Mutational analysis of a nanobody designed against a RelE/ParE family toxin

The target was a RelE/ParE family toxin of a type II toxin-antitoxin system from Collinsella tanakaei: MSWKVRASAAFWATVRPFKMAYPEREYLAIIKTIREAITELEQYGCVRETGWSEHRLAESPFDDGNHFEFHIHDDDVLVVYFKRTSNRTIRMVGVYSHSTIPSN

The starting binder was a nanobody of 125 residues: QVQLVESGGGSVQAGGSLRLSCAASGYTFSIYSMGWFRQAPGKEREGVAALTTSGGSTYYADSVKGRFTVSLDNAKNTVYLQMNSLKPEDTALYYCAAAGANYVSLDFPDFYEYWGQGTQVTVSA

Predicted complex (target, then binder):
């Protein structure tokens, strides 16, 4: 049974800065990987091949036990999602670098 | 690998109607989202209406809700935009877009990987 994945305007707003931070070819590759990750999340509820180091986040503001992070592209592109297993839903939270990921 | 060709644009008076079509060809089995974007001179490209090819979910920009209807003919790999009650503000080059993810984004055009050449819609006062 598949998962319902949602990505709001707020999620995509976190992606836009990467257009300025990377060469165009890499920026487009990041977008492609995000599309592939959404497909894996819909199919499996977790990332398998499109990213690495997936783990549950434990620090504020992501400390409710339901937020997960994985890496894509290079070690400095971090994708955060919220997962509610009870109704098989995933909300894409944001895409960050280590310097921009919320930490309070 | 996917080509999108728009048609149905033209000139109409305010209050009129037009129906746009976008025919997809090539590796269309890999397309799970399709939509319409528009760009007026001097403005950024903005999302108008979109749908997922499975499940039939449709999404609209607030500026067109109630006036525009997006629909899909899977047998023809063609998405349509029925535009009613047209306003001069709807004047723009209208683009068809498609992506290989079962998700719709009206707020992030870079999400879409395939684009048509566009069809002009001009609405006179």
């Amino acid at each position: 049974m598949s998962w319902k994945v949602r990505a709001s305007a707020a999620f995509w707003a976190t992606v836009r800065p990467f257009k300025m931070a990377y060469p165009e070819r890499e920026y487009l590759a990041i977008i492609k990987t995000i599309r592939e990750a959404i497909t894996e999340l819909e199919q499996y509820g977790c990332v398998r091949e499109t990213g690495w180091s997936e783990h549950r986040l434990a620090e504020s503001p992501f400390d409710d036990g339901n937020h997960f992070e994985f890496h894509i592209h290079d070690d400095d592109v971090l994708v955060v999602y919220f997962k509610r297993t009870s109704n098989r839903t995933i909300r894409m939270v944001g895409v960050y670098s280590h310097s921009t990921i919320p930490s309070n | 690998q996917v080509q999108l060709v728009e048609s149905g644009g033209g000139s109409v008076q305010a209050g009129g109607s037009l129906r746009l079509s976008c025919a997809a060809s090539g590796y269309t089995f890999s397309i799970y989202s399709m939509g319409w974007f528009r760009q007026a001179p001097g403005k950024e490209r903005e999302g108008v209406a979109a749908l997922t090819t499975s499940g039939g979910s449709t999404y609209y920009a607030d500026s067109v809700k109630g006036r525009f209807t997006v629909s899909l003919d899977n047998a023809k790999n063609t998405v349509y935009l029925q535009m009613n009650s047209l306003k001069p503000e709807d004047t723009a080059l209208y683009y068809c877009a498609a992506a290989g993810a079962n998700y719709v984004s009206l707020d992030f055009p870079d999400f879409y990987e395939y684009w048509g050449q566009g069809t002009q819609v001009t609405v006179s006062a």

The site comprised helical target residues from Ala9 to Glu42, together with a strand and loop spanning Val5 to Ser8. Hydrophobic side chains such as Trp12, Val15 and Ile31 lay alongside the basic Arg16, Lys19 and Arg35. The nanobody engaged this surface through its third complementarity-determining region (CDR3). Residues are numbered sequentially along each chain, not by an antibody scheme.

All structures and binding effects described here were inferred by computation, and none was observed experimentally. At each step, a script introduced mutations into the reference, meaning the best design up to that point.

Step 1. Mutating Asp107 to Asn and Asp110 to Glu in CDR3 greatly weakened predicted affinity. In the starting binder, Asp107 lay against target Ala9 and made a backbone hydrogen bond to Arg16, while Asp110 formed a salt bridge with target Lys19 and both touched and hydrogen-bonded to Tyr27. The variant could not be placed reliably, so the effects of removing one charge and displacing another were unresolved. The starting design remained the reference.

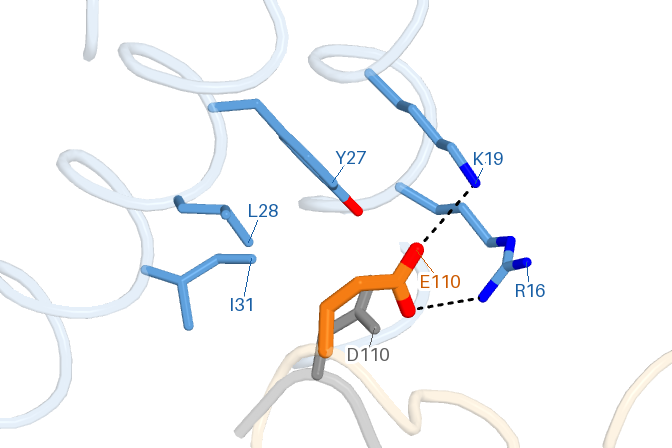
Asp110 to Glu near target Arg16, Lys19 and Tyr27, with the old side chain in gray, the new one in orange and target residues in blue. Here and below, any dashes link polar atoms that lie close in one sampled model; the text follows the consensus of the predictions, so the two can differ.

Step 2. With Ala101 to Ser and Glu113 to Asp in CDR3, predicted binding was better. Ser101 rested against target Arg35 as alanine had, and the shorter Asp113 kept the salt bridge to that arginine without packing against it. Binder Tyr103 also lost contact with target Arg6. These contacts did not explain the gain. Both mutations were carried forward.

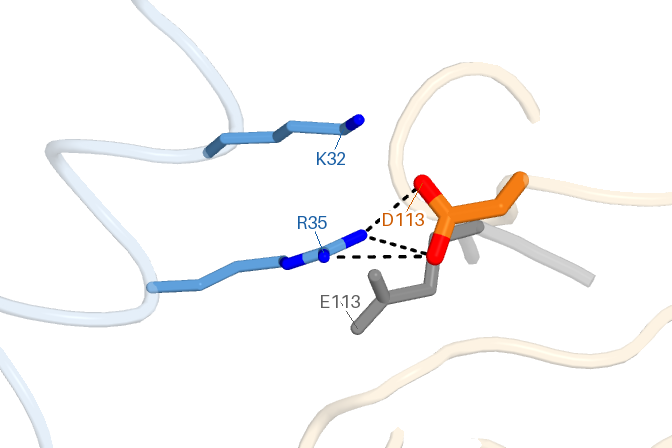
Glu113 to Asp beside target Lys32 and Arg35.

Step 3. Changing Tyr32 to Lys in CDR1 and Pro109 to Asp in CDR3 helped modelled binding. Binder position 32 made no persistent target contact in either form, whereas Asp109 formed a salt bridge with target Arg16 that proline could not. Binder Asp110 also paired with Arg16, although Asp107 lost its backbone hydrogen bond there. Better charge pairing was the likely cause, but neither mutation was tested alone. Both entered the reference.

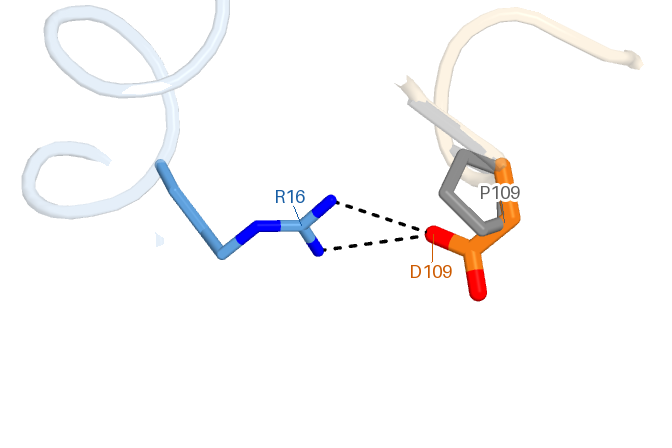
Pro109 to Asp beside target Arg16.

Step 4. Under Ala99 to Glu and Asp107 to Leu in CDR3, the interface was expected to become much weaker. Ala99 had only grazed target Arg35, and Asp107 had rested on target Ala9. No dependable complex emerged, so crowding at position 99 and loss of charge at 107 both remained possible causes. The pair was discarded.

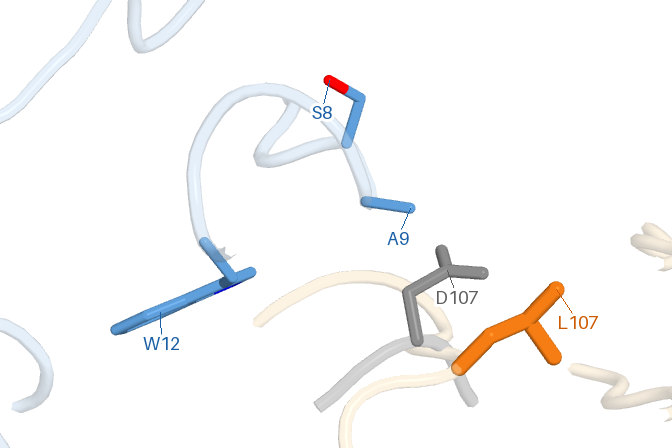
Asp107 to Leu near target Ser8, Ala9 and Trp12.

Step 5. Relative to the reference, Ala99 to Ile was predicted to disfavor complex formation strongly. Isoleucine packed against target Arg35, but binder Ser101 lost its own contact with that residue. The branched side chain may have disturbed the fit of the loop around the arginine, so that a new contact came at the expense of an existing one. Alanine was retained.

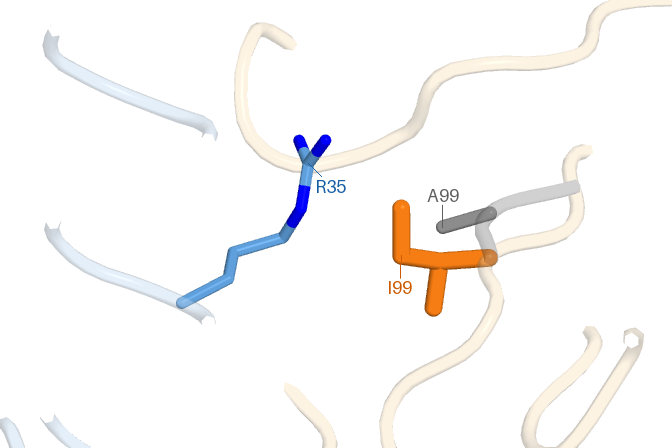
Ala99 to Ile beside target Arg35.

Step 6. Mutating Asp107 to Tyr and Asp113 to Tyr sharply reduced predicted affinity. The aspartates had contacted target Ala9 and Arg35, respectively, and the variant had no credible placement. Tyrosine could not have preserved the salt bridge to Arg35, although added bulk at either position may also have mattered. Neither mutation was kept.

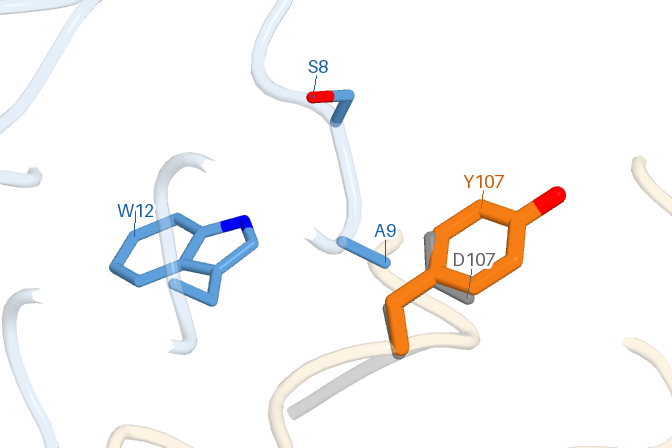
Asp107 to Tyr, superposed on the earlier design's pose, near target Ser8, Ala9 and Trp12.

Step 7. With Gly100 to Ser and Tyr103 to Asp in CDR3, computed binding was far worse. Tyr103 had hydrogen-bonded to the target backbone at Val5 and Ala7 and packed against Ala7 and Ile38, whereas aspartate made no lasting contact. Ser100 gained a hydrogen bond to target Arg35, but binder Asp110 lost its salt bridge to target Arg16. Removal of the tyrosine was a plausible cause, though not isolated, and the reference stood.

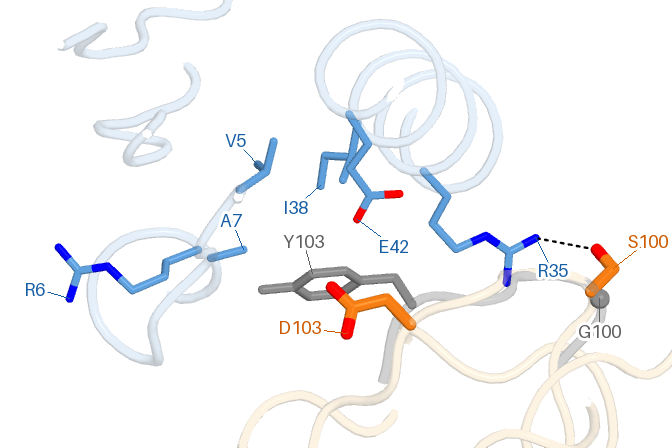
Tyr103 to Asp and Gly100 to Ser near target Val5, Ala7, Arg35 and Ile38.

Step 8. Changing Ser101 to Glu and Asp113 to Asn severely hurt modelled binding. Both original residues had engaged target Arg35, by packing and by a salt bridge, respectively. The variant's bound arrangement was uncertain, but an acid at 101 apparently could not stand in for one at 113. The pair was not adopted.

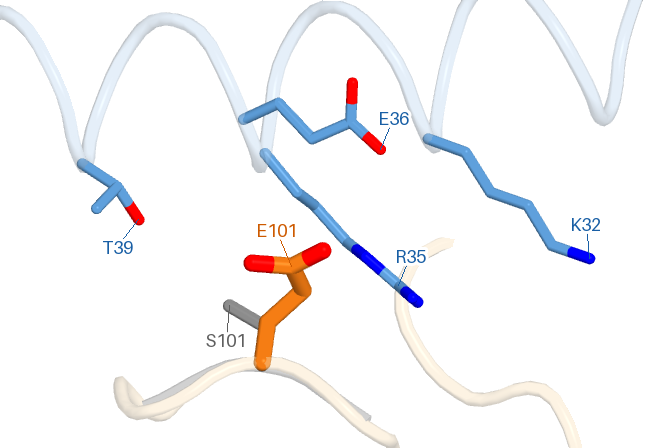
Ser101 to Glu, superposed on the earlier design's pose, near target Lys32, Arg35, Glu36 and Thr39.

Step 9. Under Phe108 to Asp and Asp110 to Lys in CDR3, the predicted interface became far weaker. Phe108 had nestled among target Trp12, Val15, Arg16 and Ile31, and Asp110 had paired with target Arg16 and Lys19. No reliable complex was obtained. Either a charge in the largely hydrophobic patch or a lysine facing basic residues could have been responsible, and both mutations were dropped.

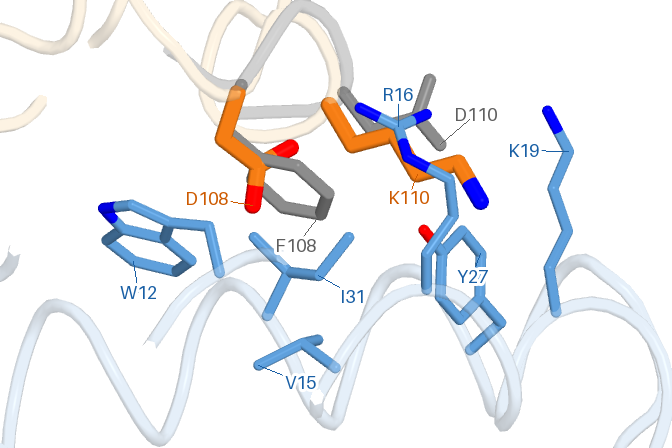
Phe108 to Asp and Asp110 to Lys, superposed on the earlier design's pose, near target Trp12, Arg16, Lys19 and Tyr27.

Step 10. Compared with the reference, Phe108 to Tyr seemed in the model to disfavor complex formation strongly. The ring still met target Trp12, Val15 and Arg16 and gained a hydrogen bond to Tyr27, but it no longer packed against Ile31. The new bond probably did not repay the cost of accommodating a hydroxyl in this patch. Phenylalanine stayed.

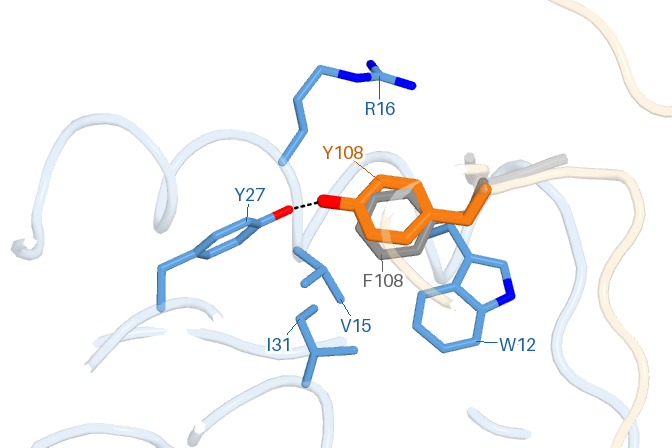
Phe108 to Tyr among target Trp12, Val15, Arg16, Tyr27 and Ile31.

Step 11. Mutating Ser105 to Asp and Asp109 to Pro in CDR3 greatly lowered predicted affinity. Ser105 had lightly brushed target Trp12, and Asp109 had paired with target Arg16. Restoring proline removed that acid, while Asp105 may have brought an unfavorable charge near the indole ring. The variant could not be positioned with confidence and was set aside.

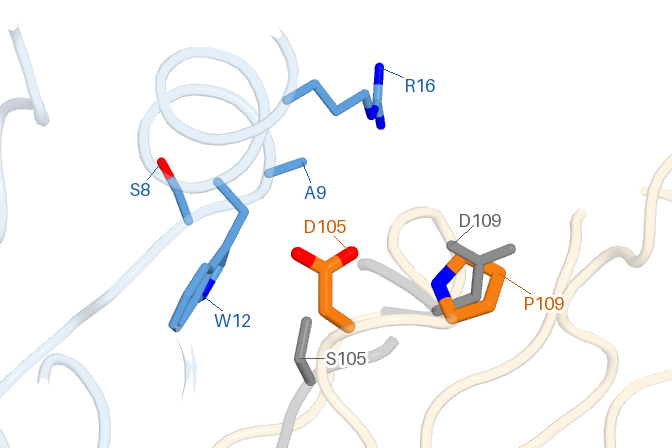
Ser105 to Asp and Asp109 to Pro near target Ala9, Trp12 and Arg16.

Step 12. With Phe111 to Gln in CDR3, predicted binding was much worse. Phe111 had packed against target Trp12 and Arg35 and made a backbone hydrogen bond to the latter. The variant gave no trustworthy complex, which suggested that a flexible polar side chain could not replace the broad aromatic surface. The reference was unchanged.

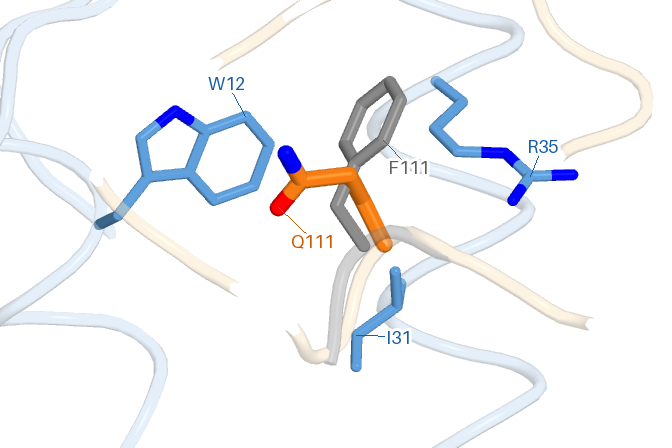
Phe111 to Gln, superposed on the earlier design's pose, near target Trp12, Ile31 and Arg35.

Step 13. The Asp110 to Glu change, now made alone, badly hurt modelled binding. Although the charge was conserved, no convincing placement was found. The contacts of Asp110 with target Arg16, Lys19 and Tyr27 therefore appeared to depend on side-chain length, and this mutation might have sufficed to explain step 1. Aspartate was kept.

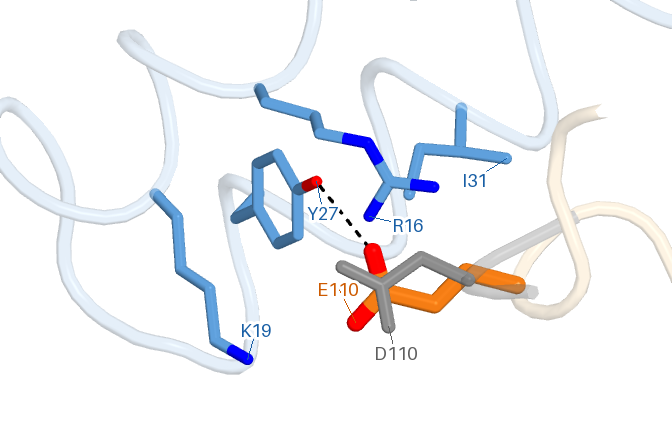
Asp110 to Glu near target Arg16, Lys19, Tyr27 and Ile31.

Step 14. Under Gly100 to Ala and Asp107 to Glu, the interface was computed to become weaker. Ala100 still only skimmed target Arg35, and Glu107 still lay against target Ala9, so the contacts offered no explanation. The loss was smaller than in the preceding step, but the pair was likewise rejected.

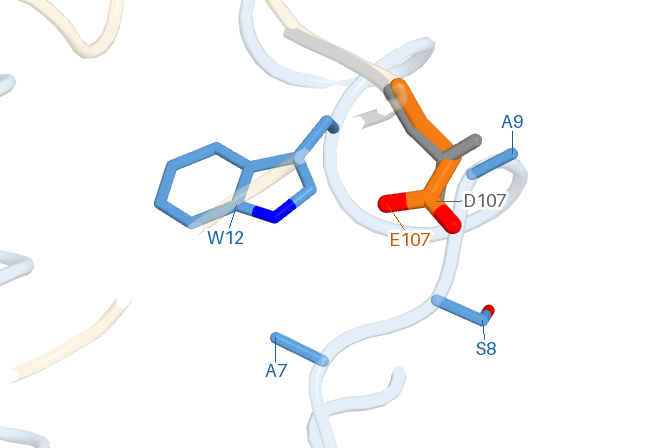
Asp107 to Glu near target Ala7, Ser8, Ala9 and Trp12.

Step 15. Relative to the reference, Phe108 to Tyr with Asp110 to Met was predicted to disfavor complex formation heavily. The tyrosine had already been costly alone, and methionine lacked the charge that had paired with target Arg16 and Lys19. The variant had no well-defined bound arrangement and was not carried forward.

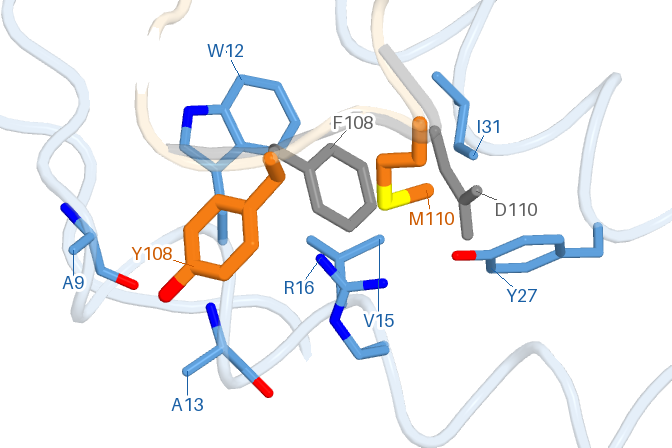
Phe108 to Tyr and Asp110 to Met, superposed on the earlier design's pose, near target Trp12, Arg16, Tyr27 and Ile31.

Step 16. Mutating Phe108 to Ile greatly weakened predicted affinity. No reliable complex was obtained, which suggested that hydrophobicity alone was insufficient and that the space among target Trp12, Val15, Arg16 and Ile31 suited a flat ring better than a shorter, branched chain. Phenylalanine was again retained.

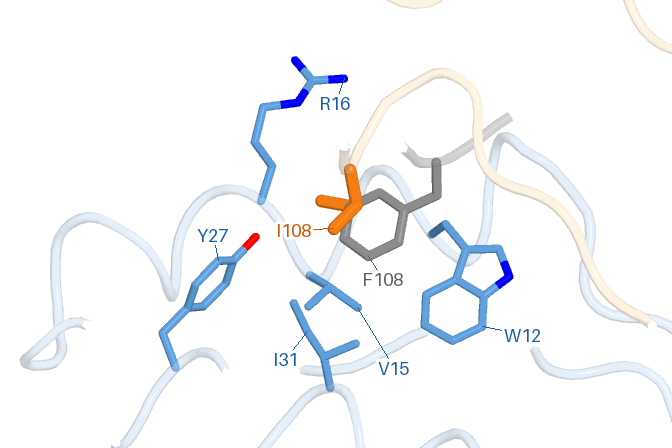
Phe108 to Ile among target Trp12, Val15, Arg16 and Ile31.

Step 17. With Ser105 to Thr, predicted binding was better. Serine had made only marginal contact with target Trp12, whereas threonine packed against it. The added methyl group probably supplied nonpolar surface to the tryptophan without sacrificing the hydroxyl. This mutation was accepted.

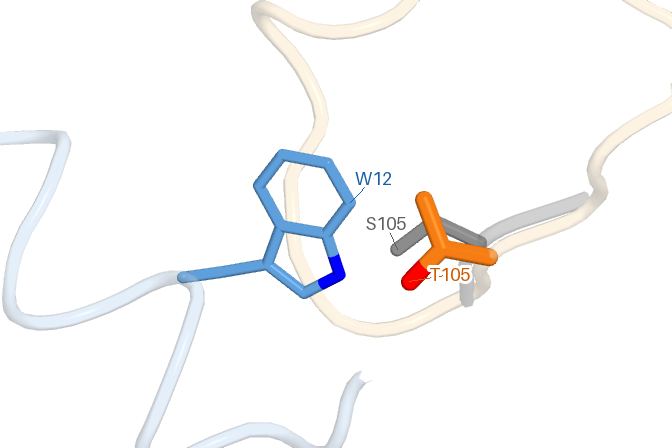
Ser105 to Thr beside target Trp12.

The best design overall combined Tyr32 to Lys, Ala101 to Ser, Ser105 to Thr, Pro109 to Asp and Glu113 to Asp. Its interface was modelled with confidence, and it was predicted to bind far better than the starting nanobody.

Its sequence was: QVQLVESGGGSVQAGGSLRLSCAASGYTFSIKSMGWFRQAPGKEREGVAALTTSGGSTYYADSVKGRFTVSLDNAKNTVYLQMNSLKPEDTALYYCAAAGSNYVTLDFDDFYDYWGQGTQVTVSA

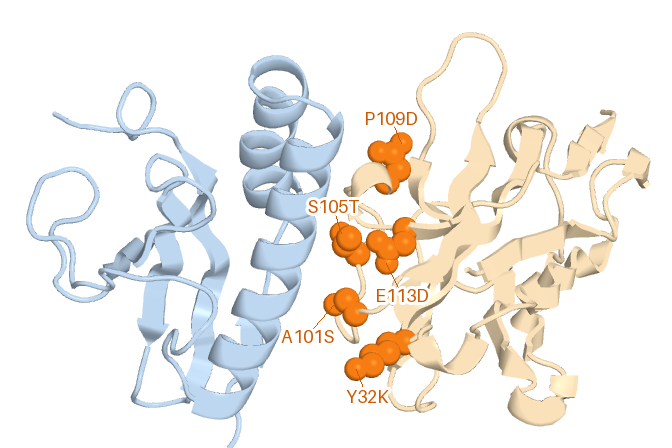
The whole final complex, with the target in pale blue, the binder in pale orange and side chains that differ from the start as orange spheres.

Taken together, the predictions favored a CDR3 with an aromatic core flanked by short acidic side chains. Binder Phe108 and Phe111 covered the patch around target Trp12, supplemented by threonine at 105. Binder Asp109 and Asp110 met target Arg16, with Asp110 also engaging Lys19 and Tyr27, while binder Ser101 and Asp113 met target Arg35. Binder Tyr103 reached target Ala7 and Ile38, and Asp107 rested on target Ala9. The evidence was clearest at binder positions 99, 105, 108, 110 and 111, since the others were changed only in pairs.

The predictions argued against enlarging binder Ala99, adding a hydroxyl to Phe108, removing the ring at 108 or 111, and lengthening Asp110. Less directly, they argued against removing the loop's acidic charges or Tyr103. Preserving the size and shape of these side chains was favored over adding contacts that displaced existing ones.